Researcher: The target is a DUF2508 domain-containing protein from Paenibacillus, with this sequence: MEYKRELYAEVVNALKEWERARIAFQEAVGHDEVDVAIYTLEAAERRYQIQLKAAKQAQVDWDAFRNGSYFGESS

The starting antibody Fv, its heavy chain (HC) and light chain (LC) each numbered sequentially, is: VH: EVQLVESGGGLVQPGGSLRLSCAASGFTSDNDVMHWVRQAPGKGLEWVASIHTLVGVTYYADSVKGRFTISADTSKNTAYLQMNSLRAEDTAVYYCARSILTSRSYYTFDYWGQGTLVTVSS VL: DIQMTQSPSSLSASVGDRVTITCRASQSIGSALAWYQQKPGKAPKLLIYSASSLQSGVPSRFSGSRSGTDFTLTISSLQPEDFATYYCQQYLNPPLTFGQGTKVEIK

Computed backbone of the complex, before any changes:
């Protein structure tokens, strides 16, 4: 349970880092900065894919860890 | 084989609400992003919202932020679009769409549903 | 936000013609560009991803290319079933954006 929560958190962090890398690539100016940003983007995307695969293989309970994301709060 | 079926469209007055559903079926543990794309009559395509269905991260077009909410229920393989404060300009066919990871693309639209019409008029 | 400027907005062509449609990104997107075909009353269909990679089942008369932020869809010999509207789409980053569309009509 504890390590599954850590795997879930690592997927979320990897997704956020990939989002930051996409923004940096989009905003990069000059050929050299664009070239560096491409590699950073590709590495971040790959890390997201790896973390997501690891979490799926560990059978993370996506619904349980995502709970705060649901609408339909009962009252 | 992935199939996407939208439902929940209809006629609604301005300021009203509607909830769209997109039921996915088929084998696809690799597809974790669901999208909504709309097309007003006689107009082009407009992306509306996306959700990473496992972790729950969402993105919205500026035109719908604060009014629309995308969500998912992985146990039902279903995504939802809750549309509030509807306006005439929200009138469109709403498609759900999903990518296939084999293209190494989370944000392309490899599969599309047939669409559901939402009409917002007095 | 990344704007996609697509041209022309429409064109008329005959069966057998070579057709070229262009799309320009307002910012660098690398090769994160897809092309779609849409026929009236139907959902769009993915033709090309990664600027030049053909989707499975798409005829080889369709091709895509990139030069910097300029992207081109080419139909080498137009067929009757190719009369449709074509859209480019950047998929680097949300907000995901489409070009305005190009309607290819029979002459």
């Amino acid at each position: 349970m504890e390590y599954k929560r850590e795997l879930y958190a690592e997927v979320v962090n990897a997704l956020k880092e990939w989002e930051r890398a996409r923004i940096a690539f989009q905003e990069a100016v000059g050929h050299d900065e664009v070239d560096v940003a491409i590699y950073t983007l590709e590495a971040a995307e790959r890390r997201y894919q790896i973390q997501l695969k690891a979490a799926k293989q560990a059978q993370v309970d996506w619904d349980a860890f995502r709970n705060g994301s649901y609408f339909g709060e009962s009252s | 084989e992935v199939q996407l079926v939208e439902s929940g469209g209809g006629l609604v007055q301005p300021g009203g609400s509607l909830r769209l559903s997109c039921a996915a079926s088929g084998f696809t543990s690799d597809n974790d992003v669901m999208h909504w794309v709309r097309q007003a009559p006689g107009k082009g395509l407009e992306w509306v919202a996306s959700i990473h269905t496992l972790v729950g991260v969402t993105y919205y077009a500026d035109s719908v932020k604060g009014r629309f909410t995308i969500s998912a229920d992985t146990s039902k393989n279903t995504a939802y679009l809750q549309m509030n404060s509807l306006r005439a300009e929200d009138t469109a066919v709403y498609y759900c769409a999903r990518s296939i990871l084999t293209s190494r693309s989370y944000y392309t639209f490899d599969y599309w549903g047939q669409g559901t019409l939402v009409t917002v008029s007095s | 936000d990344i704007q996609m400027t697509q041209s022309p907005s429409s064109l008329s062509a005959s069966v057998g013609d070579r057709v070229t449609i262009t799309c320009r990104a307002s910012q660098s997107i690398g090769s994160a560009l897809a092309w779609y075909q849409q026929k009236p009353g139907k959902a769009p269909k993915l033709l090309i991803y990664s600027a030049s990679s053909l989707q499975s089942g798409v005829p080889s008369r369709f091709s895509g290319s990139r030069s910097g932020t300029d992207f081109t869809l080419t139909i080498s010999s137009l067929q009757p079933e190719d009369f449709a509207t074509y859209y480019c789409q950047q998929y680097l980053n949300p907000p995901l954006t489409f070009g305005q569309g190009t309607k290819v009509e029979i002459k």

Modeller: All structures and binding effects here come from computed models of the complex, not from measurements.

Researcher: The first trial is LC L92G, in CDR-L3. The leucine rests against target F25 and Q26, and its backbone hydrogen-bonds to target R22. Would glycine make a poorer binder?

Modeller: No, it is predicted to be about as good. Glycine only grazes target R22 and I23, and the pose shifts. LC Q27 lets go of target Q26, while HC D30 and N31 reach target K56 and Y48, which may compensate. The starting design remains the reference.

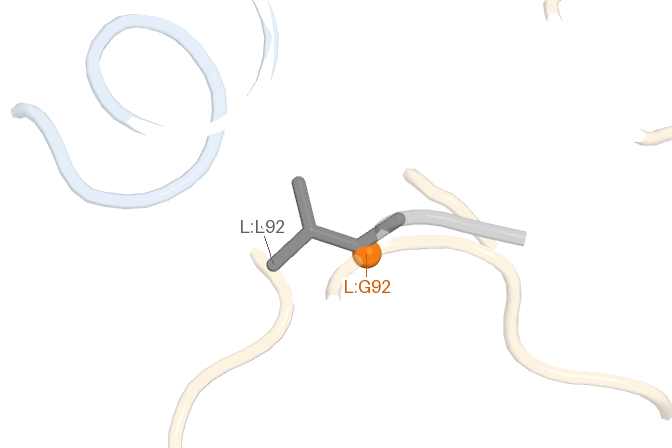
LC L92G with the old binder overlaid on the new pose, old side chain gray and new orange; target residues, blue in close-ups, are too distant to appear. The close-ups each come from a single predicted structure, whose polar contacts are dashed; the text follows the consensus of the predictions, so the two can differ.

Researcher: In CDR-H3, HC Y107 lies against target R22 and hydrogen-bonds to it. Should I prioritize HC Y107F?

Modeller: There is no particular reason to, as predicted binding is about level. Without the hydroxyl, the hydrogen bond goes and the ring hardly meets R22. A new salt bridge from HC D32 to target K56 may offset that. The tyrosine stays.

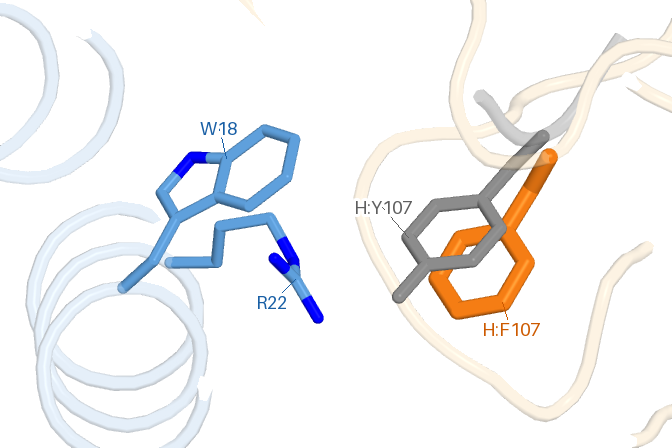
HC Y107F with target W18 and R22.

Researcher: Is LC I29R bad news for binding? This CDR-L1 isoleucine only brushes target F25.

Modeller: No, the prediction is good news, and this becomes the reference. The arginine merely skims target Q26, so its own contacts don't explain the gain. The pose shifts: HC N31 hydrogen-bonds to target Y48, HC V55 and V57 meet target L15 and K16 respectively, and some aromatic packing is lost. The benefit probably comes from that reseating.

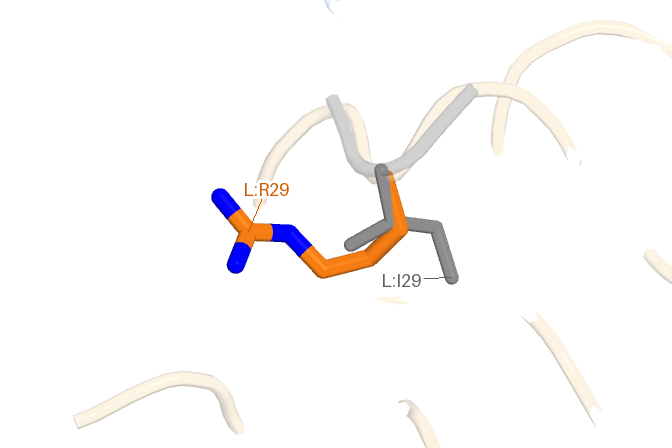
LC I29R, with the old binder overlaid on the new pose and no target residue near enough to draw.

Researcher: In this pose, HC Y106 of CDR-H3 leans on target R22 and Q26 and hydrogen-bonds to Q26. Suppose it carries HC Y106M. Does binding weaken?

Modeller: No, it is predicted to strengthen, making this the new reference. Methionine lies along target W18, E19 and R22. HC L101 now packs against target Y48, and HC S103 and LC Y91 gain backbone hydrogen bonds to target R22. A flexible, unbranched side chain seems to fit this helical surface and let its neighbours settle in.

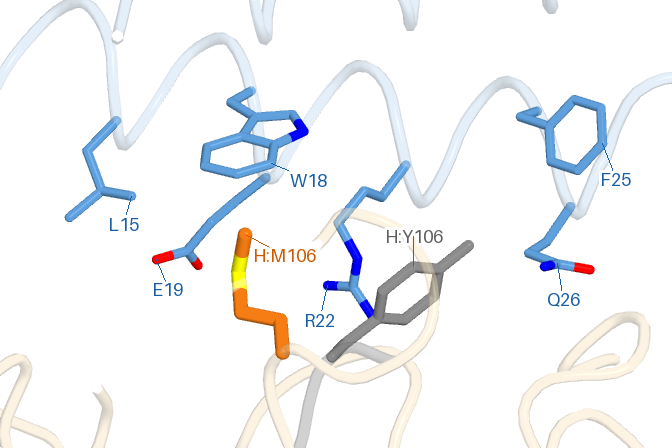
HC Y106M with target L15, W18, E19, R22, F25 and Q26.

Researcher: Nearby, HC T102 makes only glancing contact with target W18. Is HC T102S worth prioritizing?

Modeller: Not especially; expected binding hardly moves. Serine sits lightly against target W18, R22 and E45, and HC V55 picks up target Y48. Threonine's methyl group appears dispensable, but the reference keeps it.

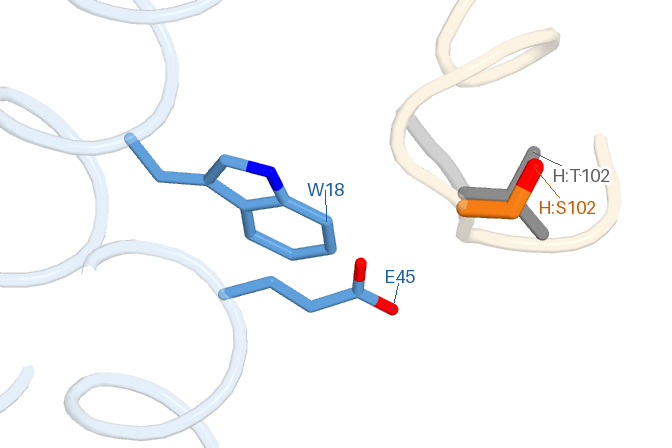
HC T102S with target W18 and E45.

Researcher: HC G56, in CDR-H2, just grazes target R66. Does HC G56Q spell trouble?

Modeller: Yes, modelled binding is far worse, so glycine stays. Glutamine hydrogen-bonds to target D63 and makes a backbone bond with target N67. However, HC T53 and L54 lose their backbone bonds to target R66, and HC L101 leaves target Y48. Glycine probably permits a loop shape that the new bonds cannot make up for.

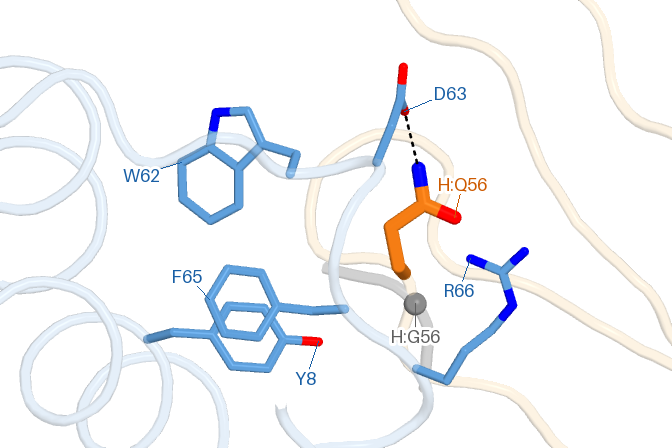
HC G56Q with target Y8, W62, D63, F65 and R66.

Researcher: Back to HC T102 and its light touch on target W18. Would HC T102G give a poorer binder?

Modeller: Yes, a far poorer one by prediction, and it is set aside. Glycine holds no lasting target contact, and both neighbours suffer: HC L101 loses target Y48, and HC S103 loses its hydrogen bond to target W18. Since serine is tolerated, a small side chain may be needed to steady the loop.

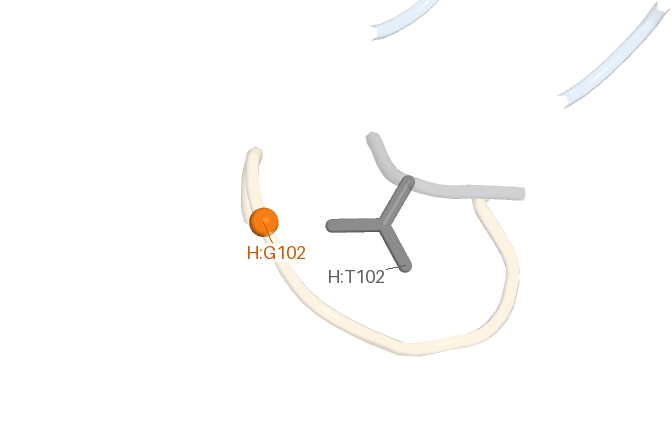
HC T102G, with the old binder overlaid on the new pose and no target residue within drawing range.

Researcher: HC N31, in CDR-H1, hydrogen-bonds to target Y48. Should HC N31D be high on my list?

Modeller: Yes, predicted binding rises, and this becomes the reference. Aspartate keeps the same bond, so the contacts alone don't account for the gain. A charged carboxylate may accept the tyrosine's hydroxyl hydrogen more strongly than an amide does, with little change in size.

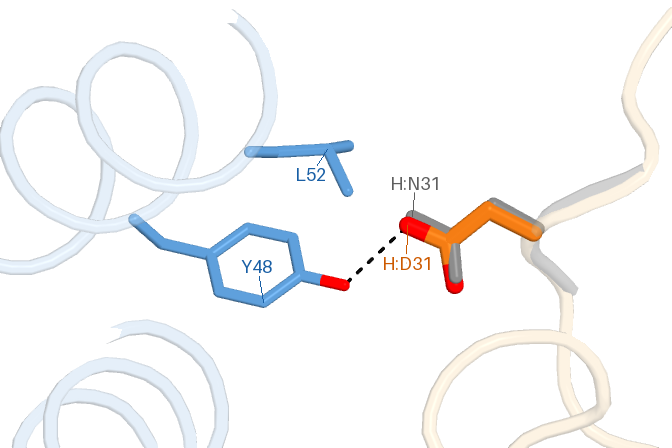
HC N31D with target Y48 and L52.

Researcher: HC Y107 now hydrogen-bonds to target E19. Is HC Y107H bad news?

Modeller: Yes, expected binding falls sharply, so tyrosine is retained. Histidine loses that bond and scarcely reaches target R22. Its shorter side chain may be unable to span the gap. Phenylalanine was tolerated, though in an earlier pose, so the larger ring may matter as well as the hydroxyl.

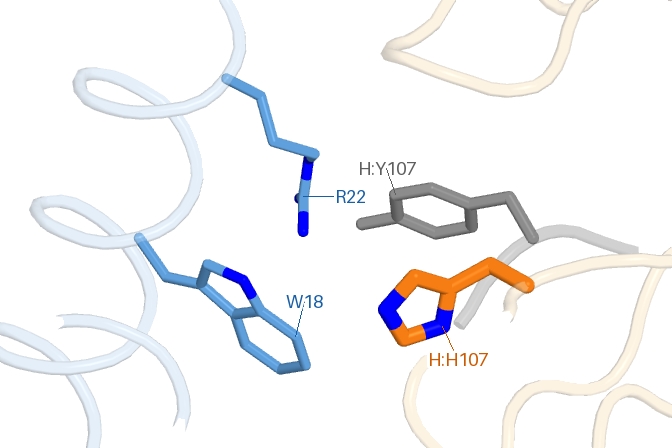
HC Y107H with target W18 and R22, the old binder overlaid on the new pose.

Researcher: LC S31, in CDR-L1, makes a backbone hydrogen bond to target Q26. With LC S31H, would the binder be poorer?

Modeller: No, about as good in the model. Histidine keeps the bond, presumably because a main-chain contact asks little of the side chain. The reference is unchanged.

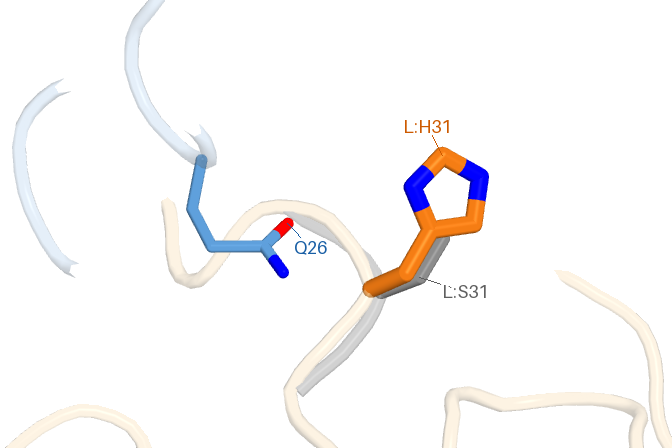
LC S31H with target Q26.

Researcher: Should I favor LC S31V, replacing that same serine bonded to target Q26?

Modeller: Nothing argues for it, since computed binding is similar. The backbone bond survives with a branched, nonpolar residue too, which suggests a permissive position. Serine stays.

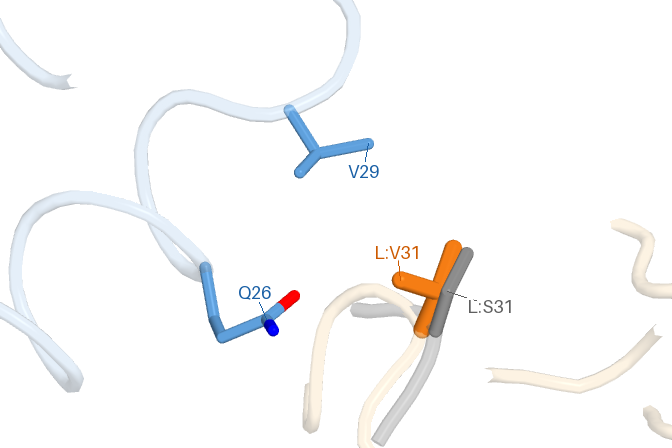
LC S31V with target Q26 and V29.

Researcher: HC S103, in CDR-H3, hydrogen-bonds to target W18 and E45, bonds through its backbone to target R22, and touches target L41. Is HC S103F harmful?

Modeller: Yes, predicted binding is far worse, and it is dropped. The ring packs against target L41, E42 and E45, but serine's hydrogen bonds vanish. HC L101 also loses target Y48, and LC Y91 loses target R22. This spot seems to suit a small polar group, with bulk displacing the surrounding contacts.

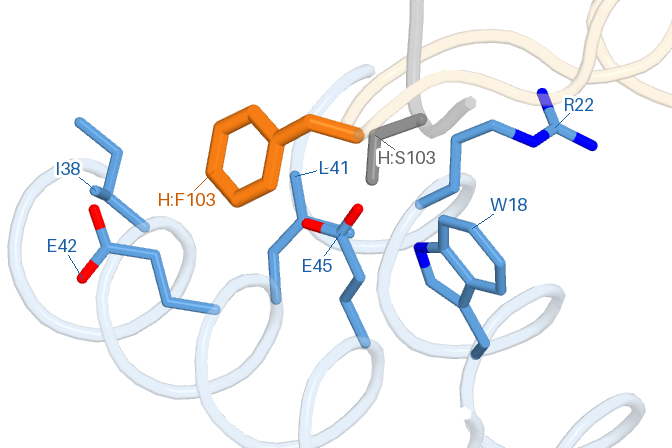
HC S103F with target W18, R22, I38, L41, E42 and E45.

Researcher: Suppose HC Y107R replaces the tyrosine bonded to target E19. Is that a poorer binder?

Modeller: Yes, much poorer in the prediction, so it is not kept. Rather than pairing with E19, arginine lies on target W18, close to the positive target R22. The pose shifts, breaking the HC D30 salt bridge to target K56 and the HC D31 bond to target Y48, though other hydrogen bonds form. Charge repulsion may contribute, and like histidine, arginine lacks the six-membered aromatic ring.

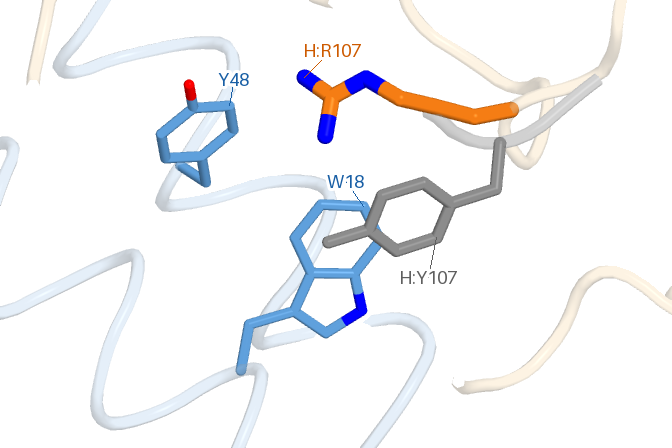
HC Y107R with target W18 and Y48, the old binder overlaid on the new pose.

Researcher: Should I prioritize HC S103W, given that the serine contacts target W18, R22, L41 and E45?

Modeller: No, move it down; modelled binding drops steeply. Tryptophan keeps the backbone bond to R22 and spreads over target W18, R22, F25 and L41, but the hydrogen bonds to W18 and E45 are gone. Extra packing apparently cannot replace them, so serine remains.

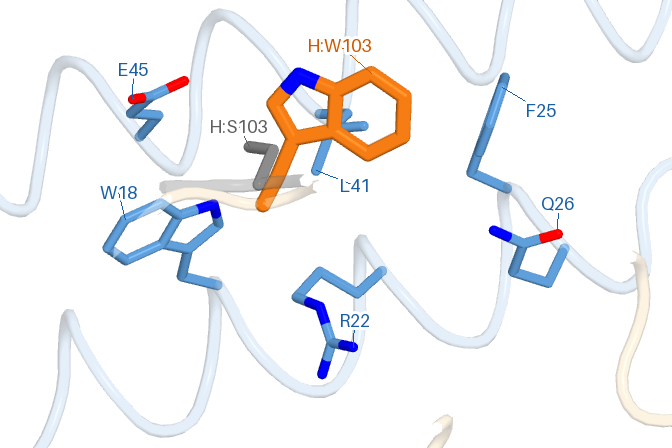
HC S103W with target W18, R22, F25, Q26, L41 and E45.

Researcher: HC H52, in CDR-H2, sits against target L15 and hydrogen-bonds to target E19. Is HC H52R bad news?

Modeller: Yes, it brings a large predicted loss, and histidine stays. Arginine keeps L15 and forms a salt bridge with E19. Yet HC V57 loses target K16, and both HC S103 and LC Y91 lose their backbone bonds to target R22. Fitting in the longer side chain probably disturbs more than the charge pair repays.

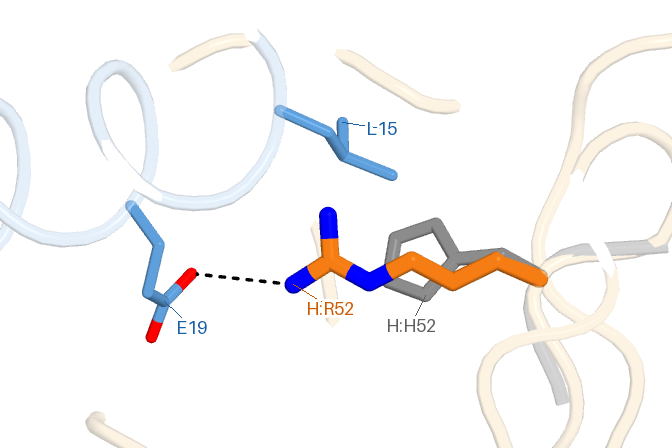
HC H52R with target L15 and E19.

Researcher: HC L54, in the same loop, contacts target W62 and bonds through its backbone to target R66. Would HC L54M weaken binding?

Modeller: No, it is expected to stay about the same. Methionine preserves both contacts, so either hydrophobic residue seems to serve. The HC D30 salt bridge to target K56 and the HC A72 backbone bond to target R66 disappear without an evident cost. The reference keeps leucine.

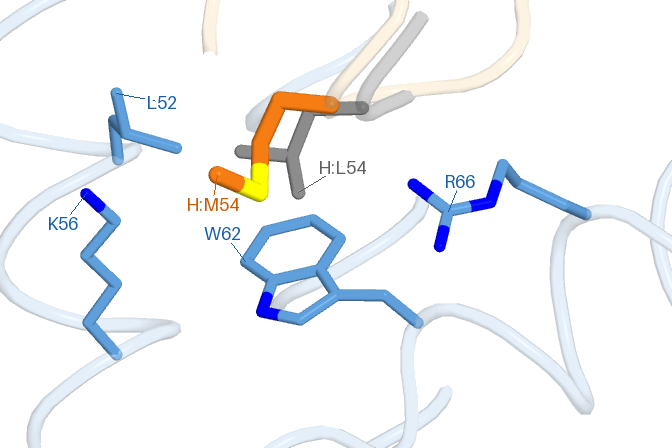
HC L54M with target L52, K56, W62 and R66.

Researcher: HC D31 hydrogen-bonds to target Y48. Does HC D31M deserve priority?

Modeller: No, computed binding falls a long way, and aspartate stays. Methionine makes no persistent contact with the target. Taken with the asparagine result, this suggests the position needs a short, good hydrogen-bond acceptor for Y48.

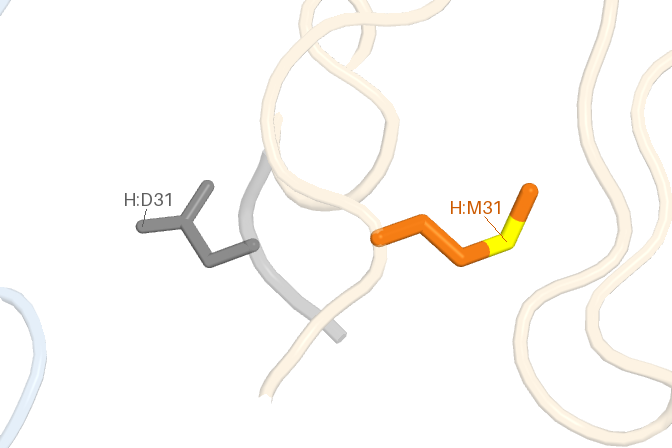
HC D31M, with the old binder overlaid on the new pose and no target residue close enough to show.

Researcher: Is HC S103K bad news, in place of the serine that bonds to target W18, R22 and E45 and touches target L41?

Modeller: Yes, predicted binding is worse, though less so than with the aromatic residues. Lysine makes a backbone bond to W18 and lies against E45 without forming a salt bridge. HC L101 again loses target Y48, and LC Y91 loses target R22. All three larger residues seem unable to reproduce serine's compact hydrogen bonding, so serine is kept.

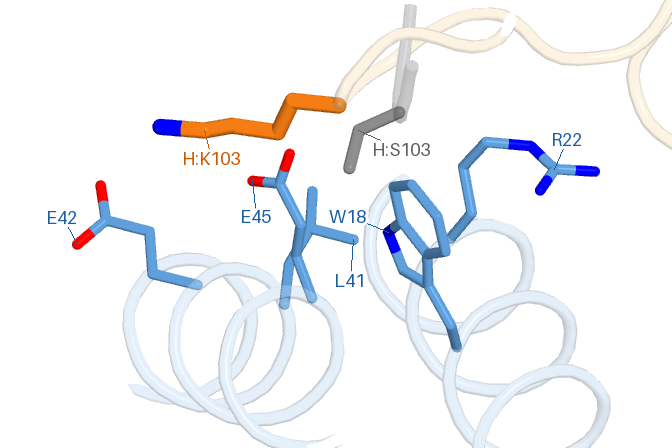
HC S103K with target W18, R22, L41, E42 and E45.

Researcher: Which design is best overall?

Modeller: The one carrying LC I29R + HC Y106M + HC N31D. It is predicted to bind far better than the start, and its interface is modelled with confidence. Its sequence is: VH: EVQLVESGGGLVQPGGSLRLSCAASGFTSDDDVMHWVRQAPGKGLEWVASIHTLVGVTYYADSVKGRFTISADTSKNTAYLQMNSLRAEDTAVYYCARSILTSRSMYTFDYWGQGTLVTVSS VL: DIQMTQSPSSLSASVGDRVTITCRASQSRGSALAWYQQKPGKAPKLLIYSASSLQSGVPSRFSGSRSGTDFTLTISSLQPEDFATYYCQQYLNPPLTFGQGTKVEIK

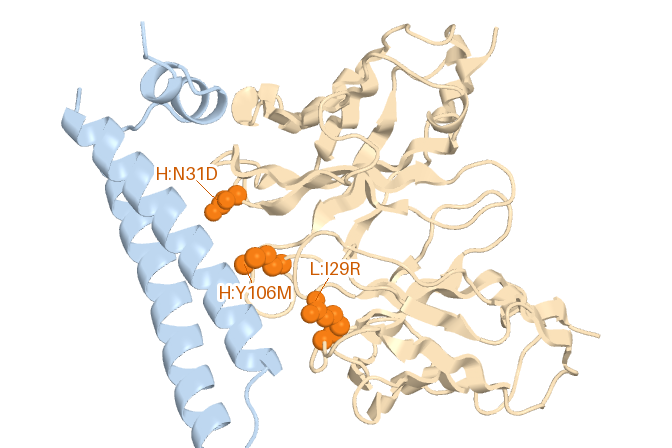
The whole final complex, with the target pale blue, the binder pale orange and side chains that differ from the start as orange spheres.

Researcher: What does this target want from a binder?

Modeller: The predictions favor a close fit to the helical surface around target W18, E19, R22 and Y48, largely through CDR-H3. That means flexible methionine at HC 106, leucine at HC 101 against target W18 and Y48, and serine at HC 103 bonding to target W18 and E45. HC 102 does well with threonine or serine. Tyrosine at HC 107 and histidine at HC 52 supply hydrogen bonds to target E19, and aspartate at HC 31 accepts one from target Y48.

In CDR-H2, they favor leucine or methionine at HC 54 against target W62, and glycine at HC 56, which appears to preserve the loop's backbone bonds to target R66. The light chain adds backbone bonds to target R22 and Q26. Arginine at LC 29 seems to help indirectly, while LC 31 tolerates varied side chains.

The predictions argue against bulk at HC 103, glutamine at HC 56, glycine at HC 102, methionine at HC 31, arginine at HC 52, and histidine or arginine at HC 107. On this surface, a new salt bridge or added packing tends not to pay when it costs established hydrogen bonds.